# Fitting a helical minibinder to the strands of a competence protein

How can a helical binder grip a stretch of β-strands where small and branched nonpolar side chains lie among charged ones? It has to cover the nonpolar surface without stranding a charge away from water. That is the problem posed by this site on a competence protein from Bacillaceae.

The target sequence, possibly a single domain of the protein: MDQLYIEKFLIRRETLCIMPFSNLFGERHAEIVGLEDESVLVKGPPHEVMNDSLQQLGSNLKGAMKGTKKVLGKVSMPPVRLCGLQDMFWFPHKAPFHEDTVWFSLHGIEDVAAIGVNKCAVLLINGKTVHLDISEKLFKNRMARAESYKYRIEKATGRTLTYLYNPPAGFKISE

The starting minibinder, 65 residues long: QIAKKIQEEIEKEALKELEKIEKLNNKKNFTKKDRKKARKAFRELAKNADKKMKKLKKKAKKKKK

Here is the predicted structure of the unmutated complex.
């Protein structure tokens, strides 16, 4: 029997990945995998959950992806930034608008390994695993794009390096 | 044919081991110690899968001769 589907879900730091889910009627929905506790069911496929969360933050998925391309240049399946200050960078394992695409938080990934010729498993920081019908190499390429995007945003804004070694006037991190 | 069947068997074994790992990790209070244990088990699974895939590649090379 169907559980209650949340219609609006705001992705948080504790959200690790968003999995596609199909109910008994063939409707496409999403399962939210969080750092702790029970999975949450959300109405619509993962890319719609991504888009809705981005809209709640004043953006949208298409706009966020265009923003990534401005920074990284030509790139397919670009990662997106939900919040740089909270280290929230997300990426899809394949075509971003495909109903079967899984979306991952970059920080939520503990490890990745090949389990077959064109299959890999992703170990999340909560100990859960997600198996995917893509190679470890391709998945790590998607991860690397997200890591590169994060690095470029942090460098451009001076957030991490400037704060640690040359903080704003009147503030010091180390004594 | 035979290579594809062996590939599918390797993948099936890996998925069964993943299920075992996930069951062991299914805890409400997943600690830092639990993360290290989970990663160690995951890396062991990955190592075994890699060995089997390398053996399959080696067989394919021999057959080409």
């Amino acid at each position: 029997m169907d559980q209650l589907y949340i219609e609006k879900f705001l992705i948080r730091r504790e959200t690790l990945c968003i999995m596609p889910f199909s109910n008994l009627f063939g409707e496409r929905h999403a399962e939210i995998v969080g750092l702790e506790d029970e999975s949450v069911l959300v109405k619509g496929p993962p890319h719609e959950v991504m888009n809705d969360s981005l809209q709640q933050l004043g953006s949208n998925l298409k706009g966020a992806m265009k923003g990534t391309k401005k920074v990284l240049g030509k790139v397919s399946m670009p990662p997106v930034r939900l919040c740089g200050l909270q280290d929230m960078f997300w990426f899809p394992h394949k075509a971003p608008f495909h109903e079967d695409t899984v979306w991952f938080s970059l920080h939520g990934i503990e490890d990745v390994a090949a389990i077959g010729v064109n299959k890999c498993a992703v170990l999340l920081i909560n100990g859960k695993t997600v198996h995917l019908d893509i190679s470890e190499k391709l998945f790590k390429n998607r991860m690397a794009r997200a890591e590169s995007y994060k690095y470029r945003i942090e460098k451009a804004t001076g957030r991490t390096l400037t704060y640690l070694y040359n903080p704003p006037a009147g503030f010091k991190i180390s004594e | 044919q035979i290579a594809k069947k062996i590939q599918e068997e390797i993948e099936k074994e890996a998925l069964k081991e993943l299920e075992k790992i996930e069951k062991l990790n299914n805890k409400k209070n997943f600690t830092k110690k639990d993360r290290k244990k989970a990663r160690k088990a995951f890396r062991e699974l990955a190592k075994n899968a890699d060995k089997k895939m390398k053996k399959l590649k080696k067989k394919a090379k021999k057959k080409k001769k």

All structures here are computed models, and every binding outcome is a prediction drawn from them, not a measurement.

The binder has two helices joined by a loop. Each mutant is made from the best design so far, called the reference, and compared with it. Mutations always belong to the binder, and they carry forward only when the mutant becomes the reference.

## 1. K63E

Binder K63, near the end of helix 2, has no lasting contact with the target. What does reversing its charge do?

The mutation is predicted to be harmless, and the reference stays. E63 also makes no steady contact, which probably explains why the charge matters little.

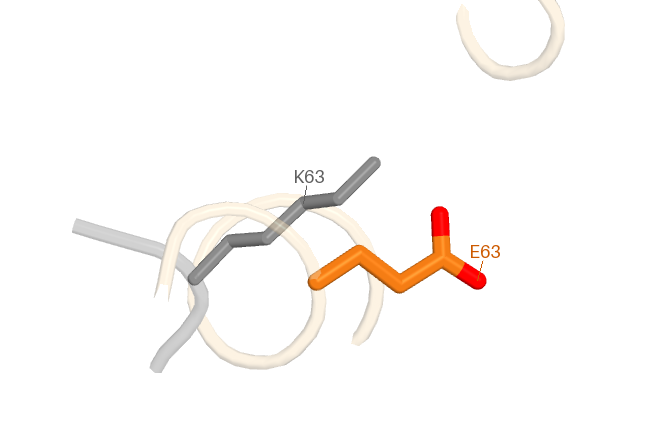
K63E, with the old side chain gray and the new one orange; target residues, blue in other close-ups, are too distant to appear. Here and below, any dashes link polar atoms that lie close in one sampled model; some don't hold up in repeat predictions, and the text doesn't count them.

## 2. F30Y

In the binder's loop, F30 rests against target N126 and G127. What follows from adding a hydroxyl to its ring?

This is predicted to diminish binding. Y30 keeps the same neighbors, while binder E22 leaves target K128 and binder R39 loses its salt bridge to target D111. Nothing at the ring itself explains the loss.

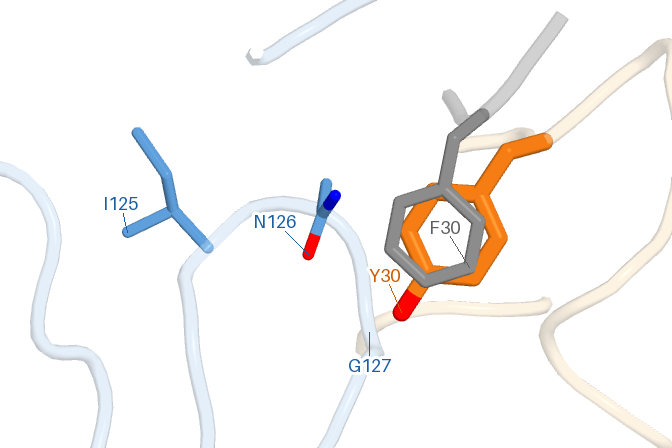
F30Y beside target I125, N126 and G127.

## 3. F42E+A46D

On helix 2, F42 lies across target D111, V112, A113, A121, L123 and T129, while A46 grazes target A113 and A114. How do acids fare here?

The predicted loss is large. The mutant cannot be placed confidently on the target. Burying carboxylates against nonpolar surface near target D111 is probably costly, though the two effects cannot be separated.

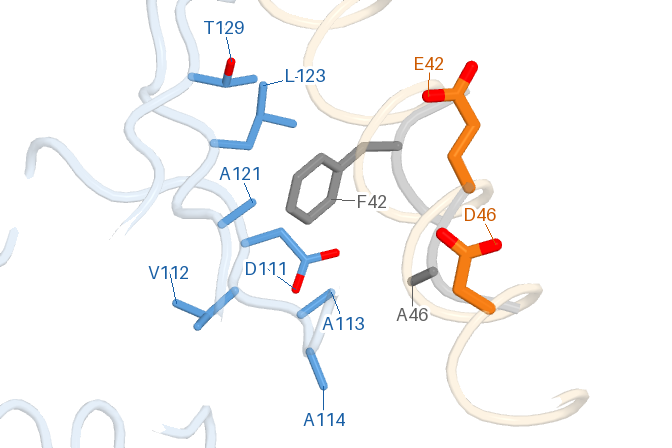
F42E+A46D laid onto the earlier pose, with target D111, A113, A114, A121 and L123.

## 4. A49T+M53L

Farther along helix 2, A49 skims target A114 and I115, and M53 meets target V117. What happens with branched side chains at both positions?

The pair is expected to enhance affinity and becomes the reference. T49 settles against target I115, L53 touches target G116 and V117, and binder E22 trades target K128 for a hydrogen bond to T129. Closer nonpolar contact may outweigh the lost salt bridge between binder R39 and target D111, but neither mutation can be credited alone.

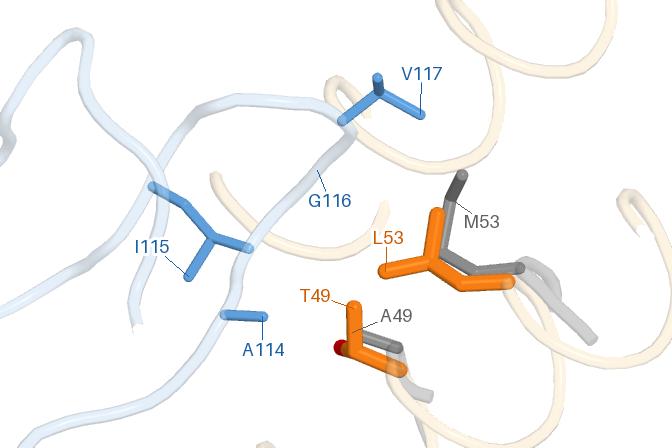
A49T+M53L against target A114, I115, G116 and V117.

## 5. L18R+T49S

Binder L18, on helix 1, touches target A121, T129 and H131, and binder T49 covers target I115. What if one gains a charge and the other loses a methyl?

The mutant comes out far behind in the prediction, with no reliable bound arrangement. Arginine may be hard to bury here, and serine probably covers I115 less well.

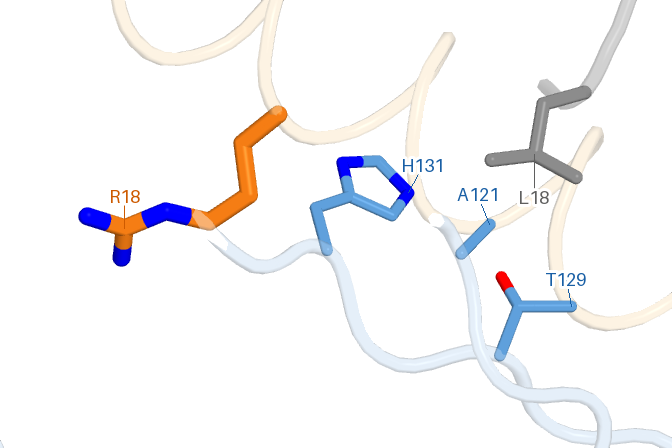
L18R laid onto the earlier pose, near target A121, T129 and H131.

## 6. L18S+R39Q

Binder L18 contacts target A121, T129 and H131, while R39 on helix 2 forms a salt bridge with target E110. How do neutral polar replacements compare?

They are expected to reduce affinity. S18 hydrogen-bonds to target H131 but no longer reaches A121 or T129. Q39 touches target E110 and D111 without pairing charges. The new hydrogen bond apparently cannot repay what is lost.

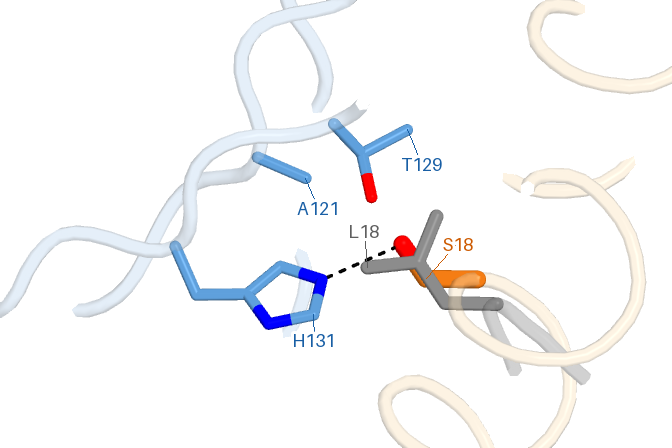
L18S with target A121, T129 and H131.

## 7. L18Y+F42I

Binder L18 and F42 both meet target A121, with F42 also spanning target D111 through A113 and L123. What comes of giving position 18 the ring and position 42 the aliphatic chain?

The exchange is predicted to be very harmful. Y18 reaches target A113, I115 and A121 and hydrogen-bonds to the A114 backbone, but I42 retains only target A113 and L123. Shape seems to matter as well as hydrophobicity, although either mutation could be responsible.

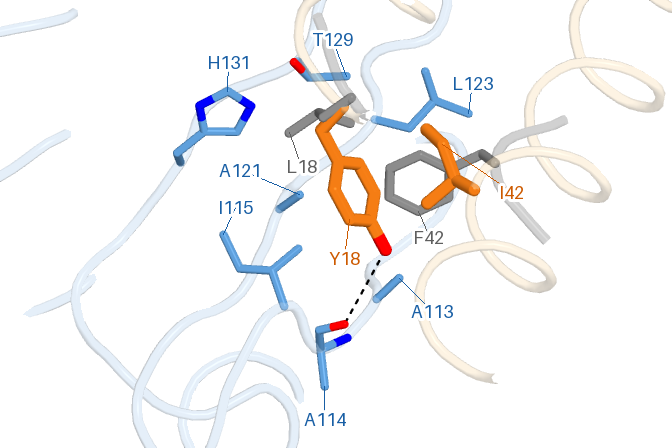
L18Y+F42I among target A113, A114, I115, A121 and L123.

## 8. A46G

On helix 2, A46 now sits against target A113. Does removing its methyl matter?

Predicted binding is about the same, so the reference stands. G46 only brushes target A113 and A114, and binder F30 and R35 lose contact with the target's I125–G127 stretch. The methyl appears to contribute little.

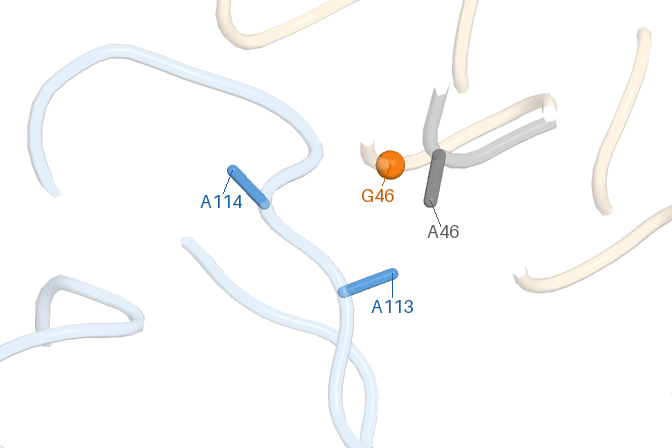
A46G next to target A113 and A114.

## 9. F30Y

Binder F30 still touches target N126 and G127. How does tyrosine fare with T49 and L53 in place?

This time it comes out level in the prediction and is not kept. Y30 has no steady target contact, and binder R35 leaves target I125, suggesting that these contacts are dispensable here.

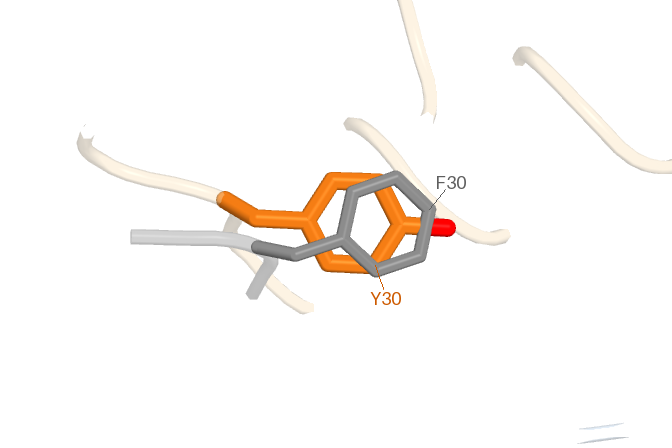
F30Y with the old binder laid onto the new pose and no target residue near enough to draw.

## 10. K12R+A41L

Neither K12 on helix 1 nor A41 on helix 2 consistently touches the target. What does enlarging both do?

Together they are predicted to boost binding, and both enter the reference. Neither new residue makes steady target contact. Binder N25 gains contact with target K128 and loses its hydrogen bond to the G127 backbone. These shifts do not explain the gain; better support for the binder's fold is one possibility.

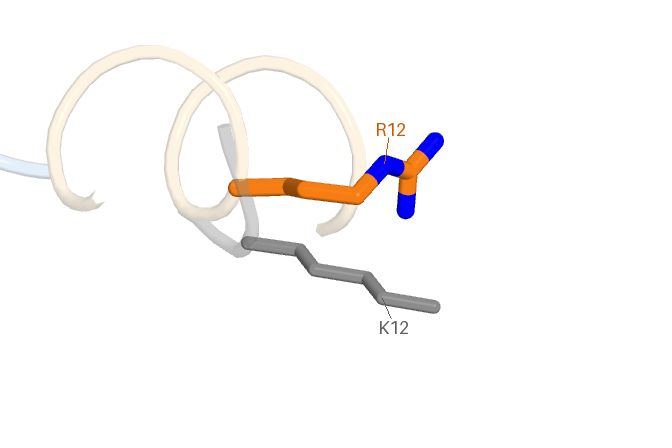
K12R, with no target residue within drawing range.

## 11. A60E

Binder A60, late in helix 2, has no regular partner on the target. What is the effect of an acid here?

Expected affinity hardly moves, and the reference is retained. E60 likewise finds no partner and probably stays solvated.

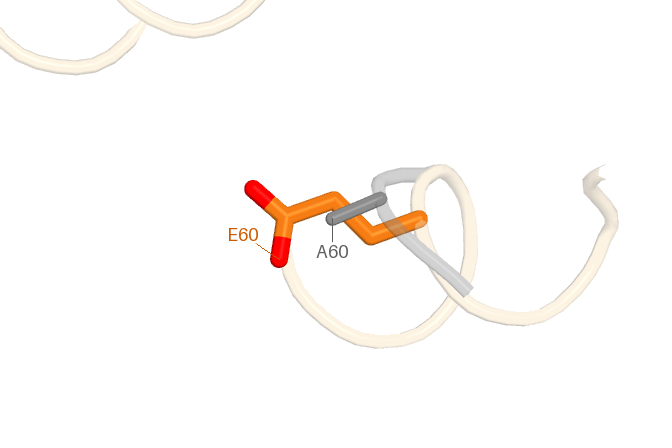
A60E, too far from the target for any of its residues to appear.

## 12. N25A

Binder N25, on helix 1 near the loop, leans on target G127 and K128. What happens without its amide?

The result is a predicted gain, making this the reference. A25 keeps the same neighbors. With the hydrogen bond to G127 already gone, alanine may fill the spot at a lower desolvation cost while favoring the helix.

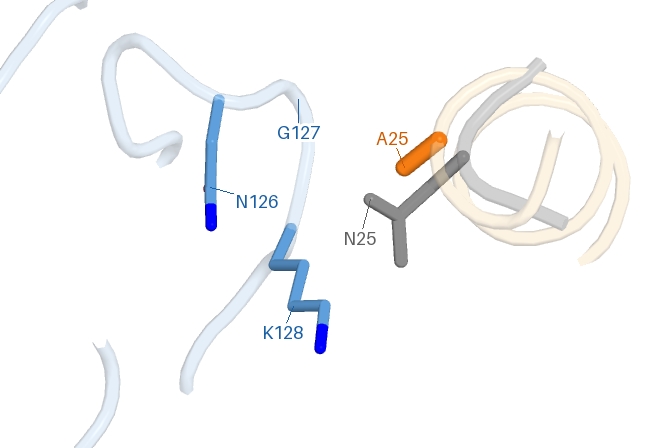
N25A facing target N126, G127 and K128.

## 13. F30Y

With A25 nearby, binder F30 remains against target N126 and G127. Does a hydroxyl make a difference now?

It is predicted to be harmless but is not adopted. Y30 holds the same contacts, and binder E22 adds close contact with target T129. The hydroxyl seems to find no useful role.

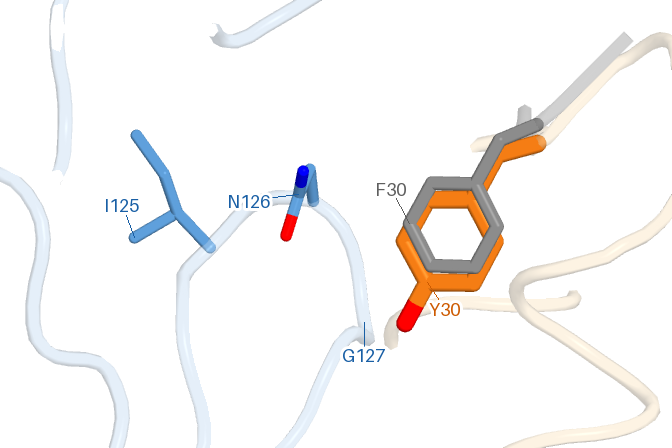
F30Y alongside target I125, N126 and G127.

## 14. A25P

Binder A25 adjoins target G127 and K128. How does proline do at this end of helix 1?

Proline comes out behind in the prediction. P25 keeps target G127 but loses K128, although binder E22 gains contact with target T129. Its constrained backbone and missing amide hydrogen may distort the helix.

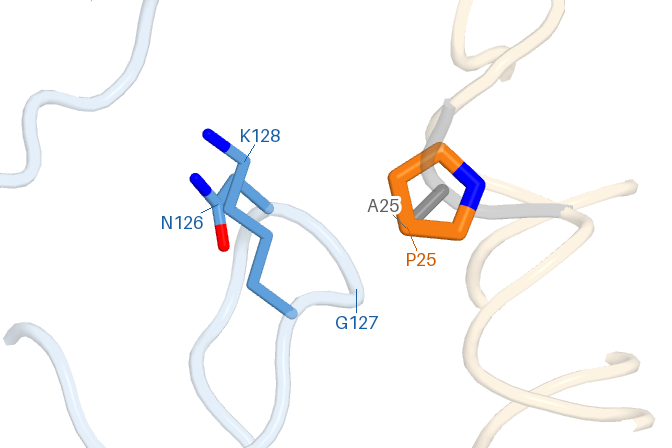
A25P near target N126, G127 and K128.

## 15. E17Y

On helix 1, E17 makes no persistent target contact. What does an aromatic ring bring?

No clear change in binding is predicted, and the reference holds. Y17 does not engage the target either. Binder L45 and L53 pick up target I115 and V117, respectively, while binder L18 loses target A121, shifts that may offset each other.

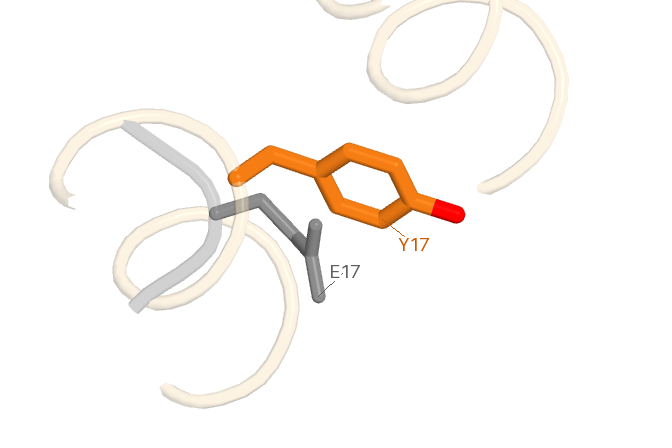
E17Y, with no target residue close enough to show.

## 16. F30Y+R39K

Binder F30 borders target N126 and G127, and binder R39 pairs with target E110. What do two conservative mutations do?

The prediction is about even, so neither is kept. Y30 preserves the ring's contacts and K39 the salt bridge, suggesting that lysine can stand in for arginine.

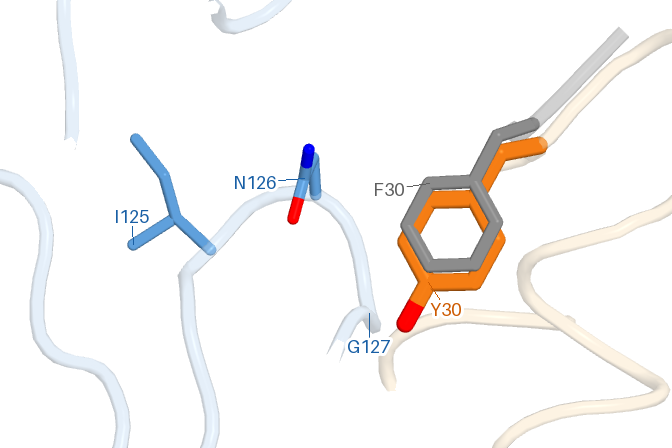
F30Y shown with target I125, N126 and G127.

## 17. Q7E+K27Q

Q7 on helix 1 touches target V117, and K27 in the binder's loop just reaches target D37. How does a shift toward negative charge play out?

Affinity is expected to stay much the same, leaving the reference in place. E7 still meets target V117, probably because its shape resembles glutamine's, and Q27 has no steady contact.

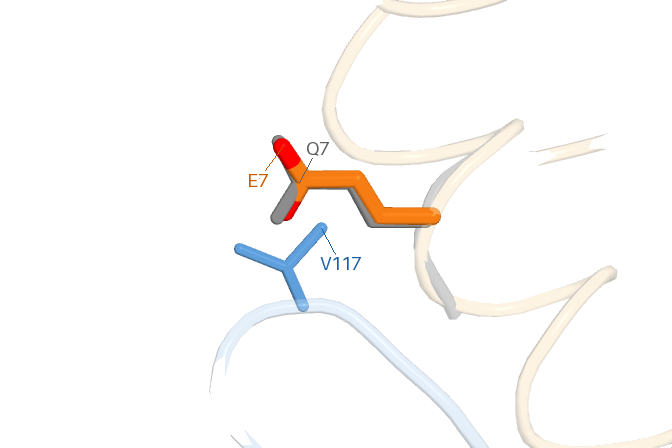
Q7E beside target V117.

## 18. F30Y+R39I

Binder F30 lies by target N126 and G127, and binder R39 bridges to target E110. What if tyrosine comes with a nonpolar residue at 39?

The pair is predicted to be harmless and is not carried forward. Y30 keeps its neighbors, and I39 touches target E110 without a salt bridge. Binder L53 gains target V117, while binder R35 loses contact with target I125. The charge at 39 thus appears optional, which hints that L18S drove the loss in mutant 6.

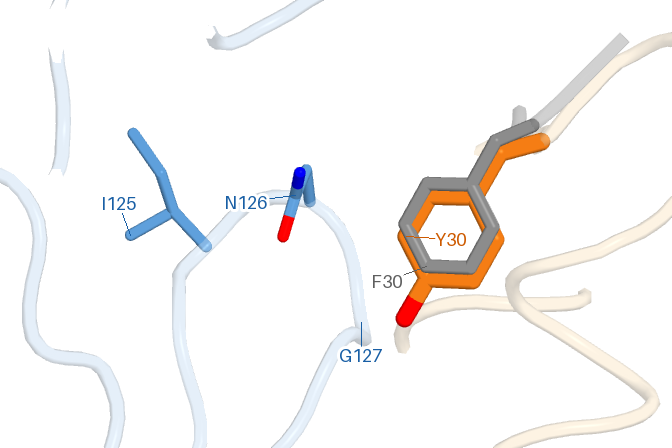
F30Y next to target I125, N126 and G127.

## What does this target want from a binder?

The best design is mutant 12, which carries K12R+N25A+A41L+A49T+M53L and comes out far ahead of the start in the prediction, with a confidently modeled interface.

Its sequence: QIAKKIQEEIEREALKELEKIEKLANKKNFTKKDRKKARKLFRELAKNTDKKLKKLKKKAKKKKK

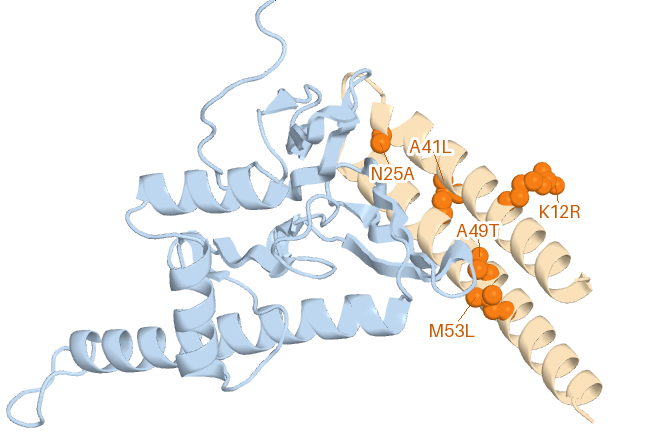
The final complex, with the target pale blue, the binder pale orange and side chains that differ from the start as orange spheres.

The predictions favor a nonpolar center, with binder L18 over target I115, A121, T129 and H131, and binder F42 over target V112, A113, A121 and L123. Every mutant altering either is predicted to lose affinity, though each carries two mutations. Binder T49 and L53, favored as a pair, extend the coverage along target I115 and G116. At binder position 25, alanine is preferred to asparagine or proline beside target G127 and K128. Binder R12 and L41 are jointly predicted to help without steady target contact.

At the rim, binder R35 and R39 pair with target E110, R43 with target D111, and E11 with target K119, while E22 hydrogen-bonds to target T129. Of these, only position 39 is varied, and it tolerates lysine or isoleucine alongside F30Y.

The predictions argue against charged or small polar residues in the center, against exchanging its aromatic and aliphatic side chains, and against proline at 25. They offer no reward for tyrosine at 30 or for extra negative charge near the binder's ends.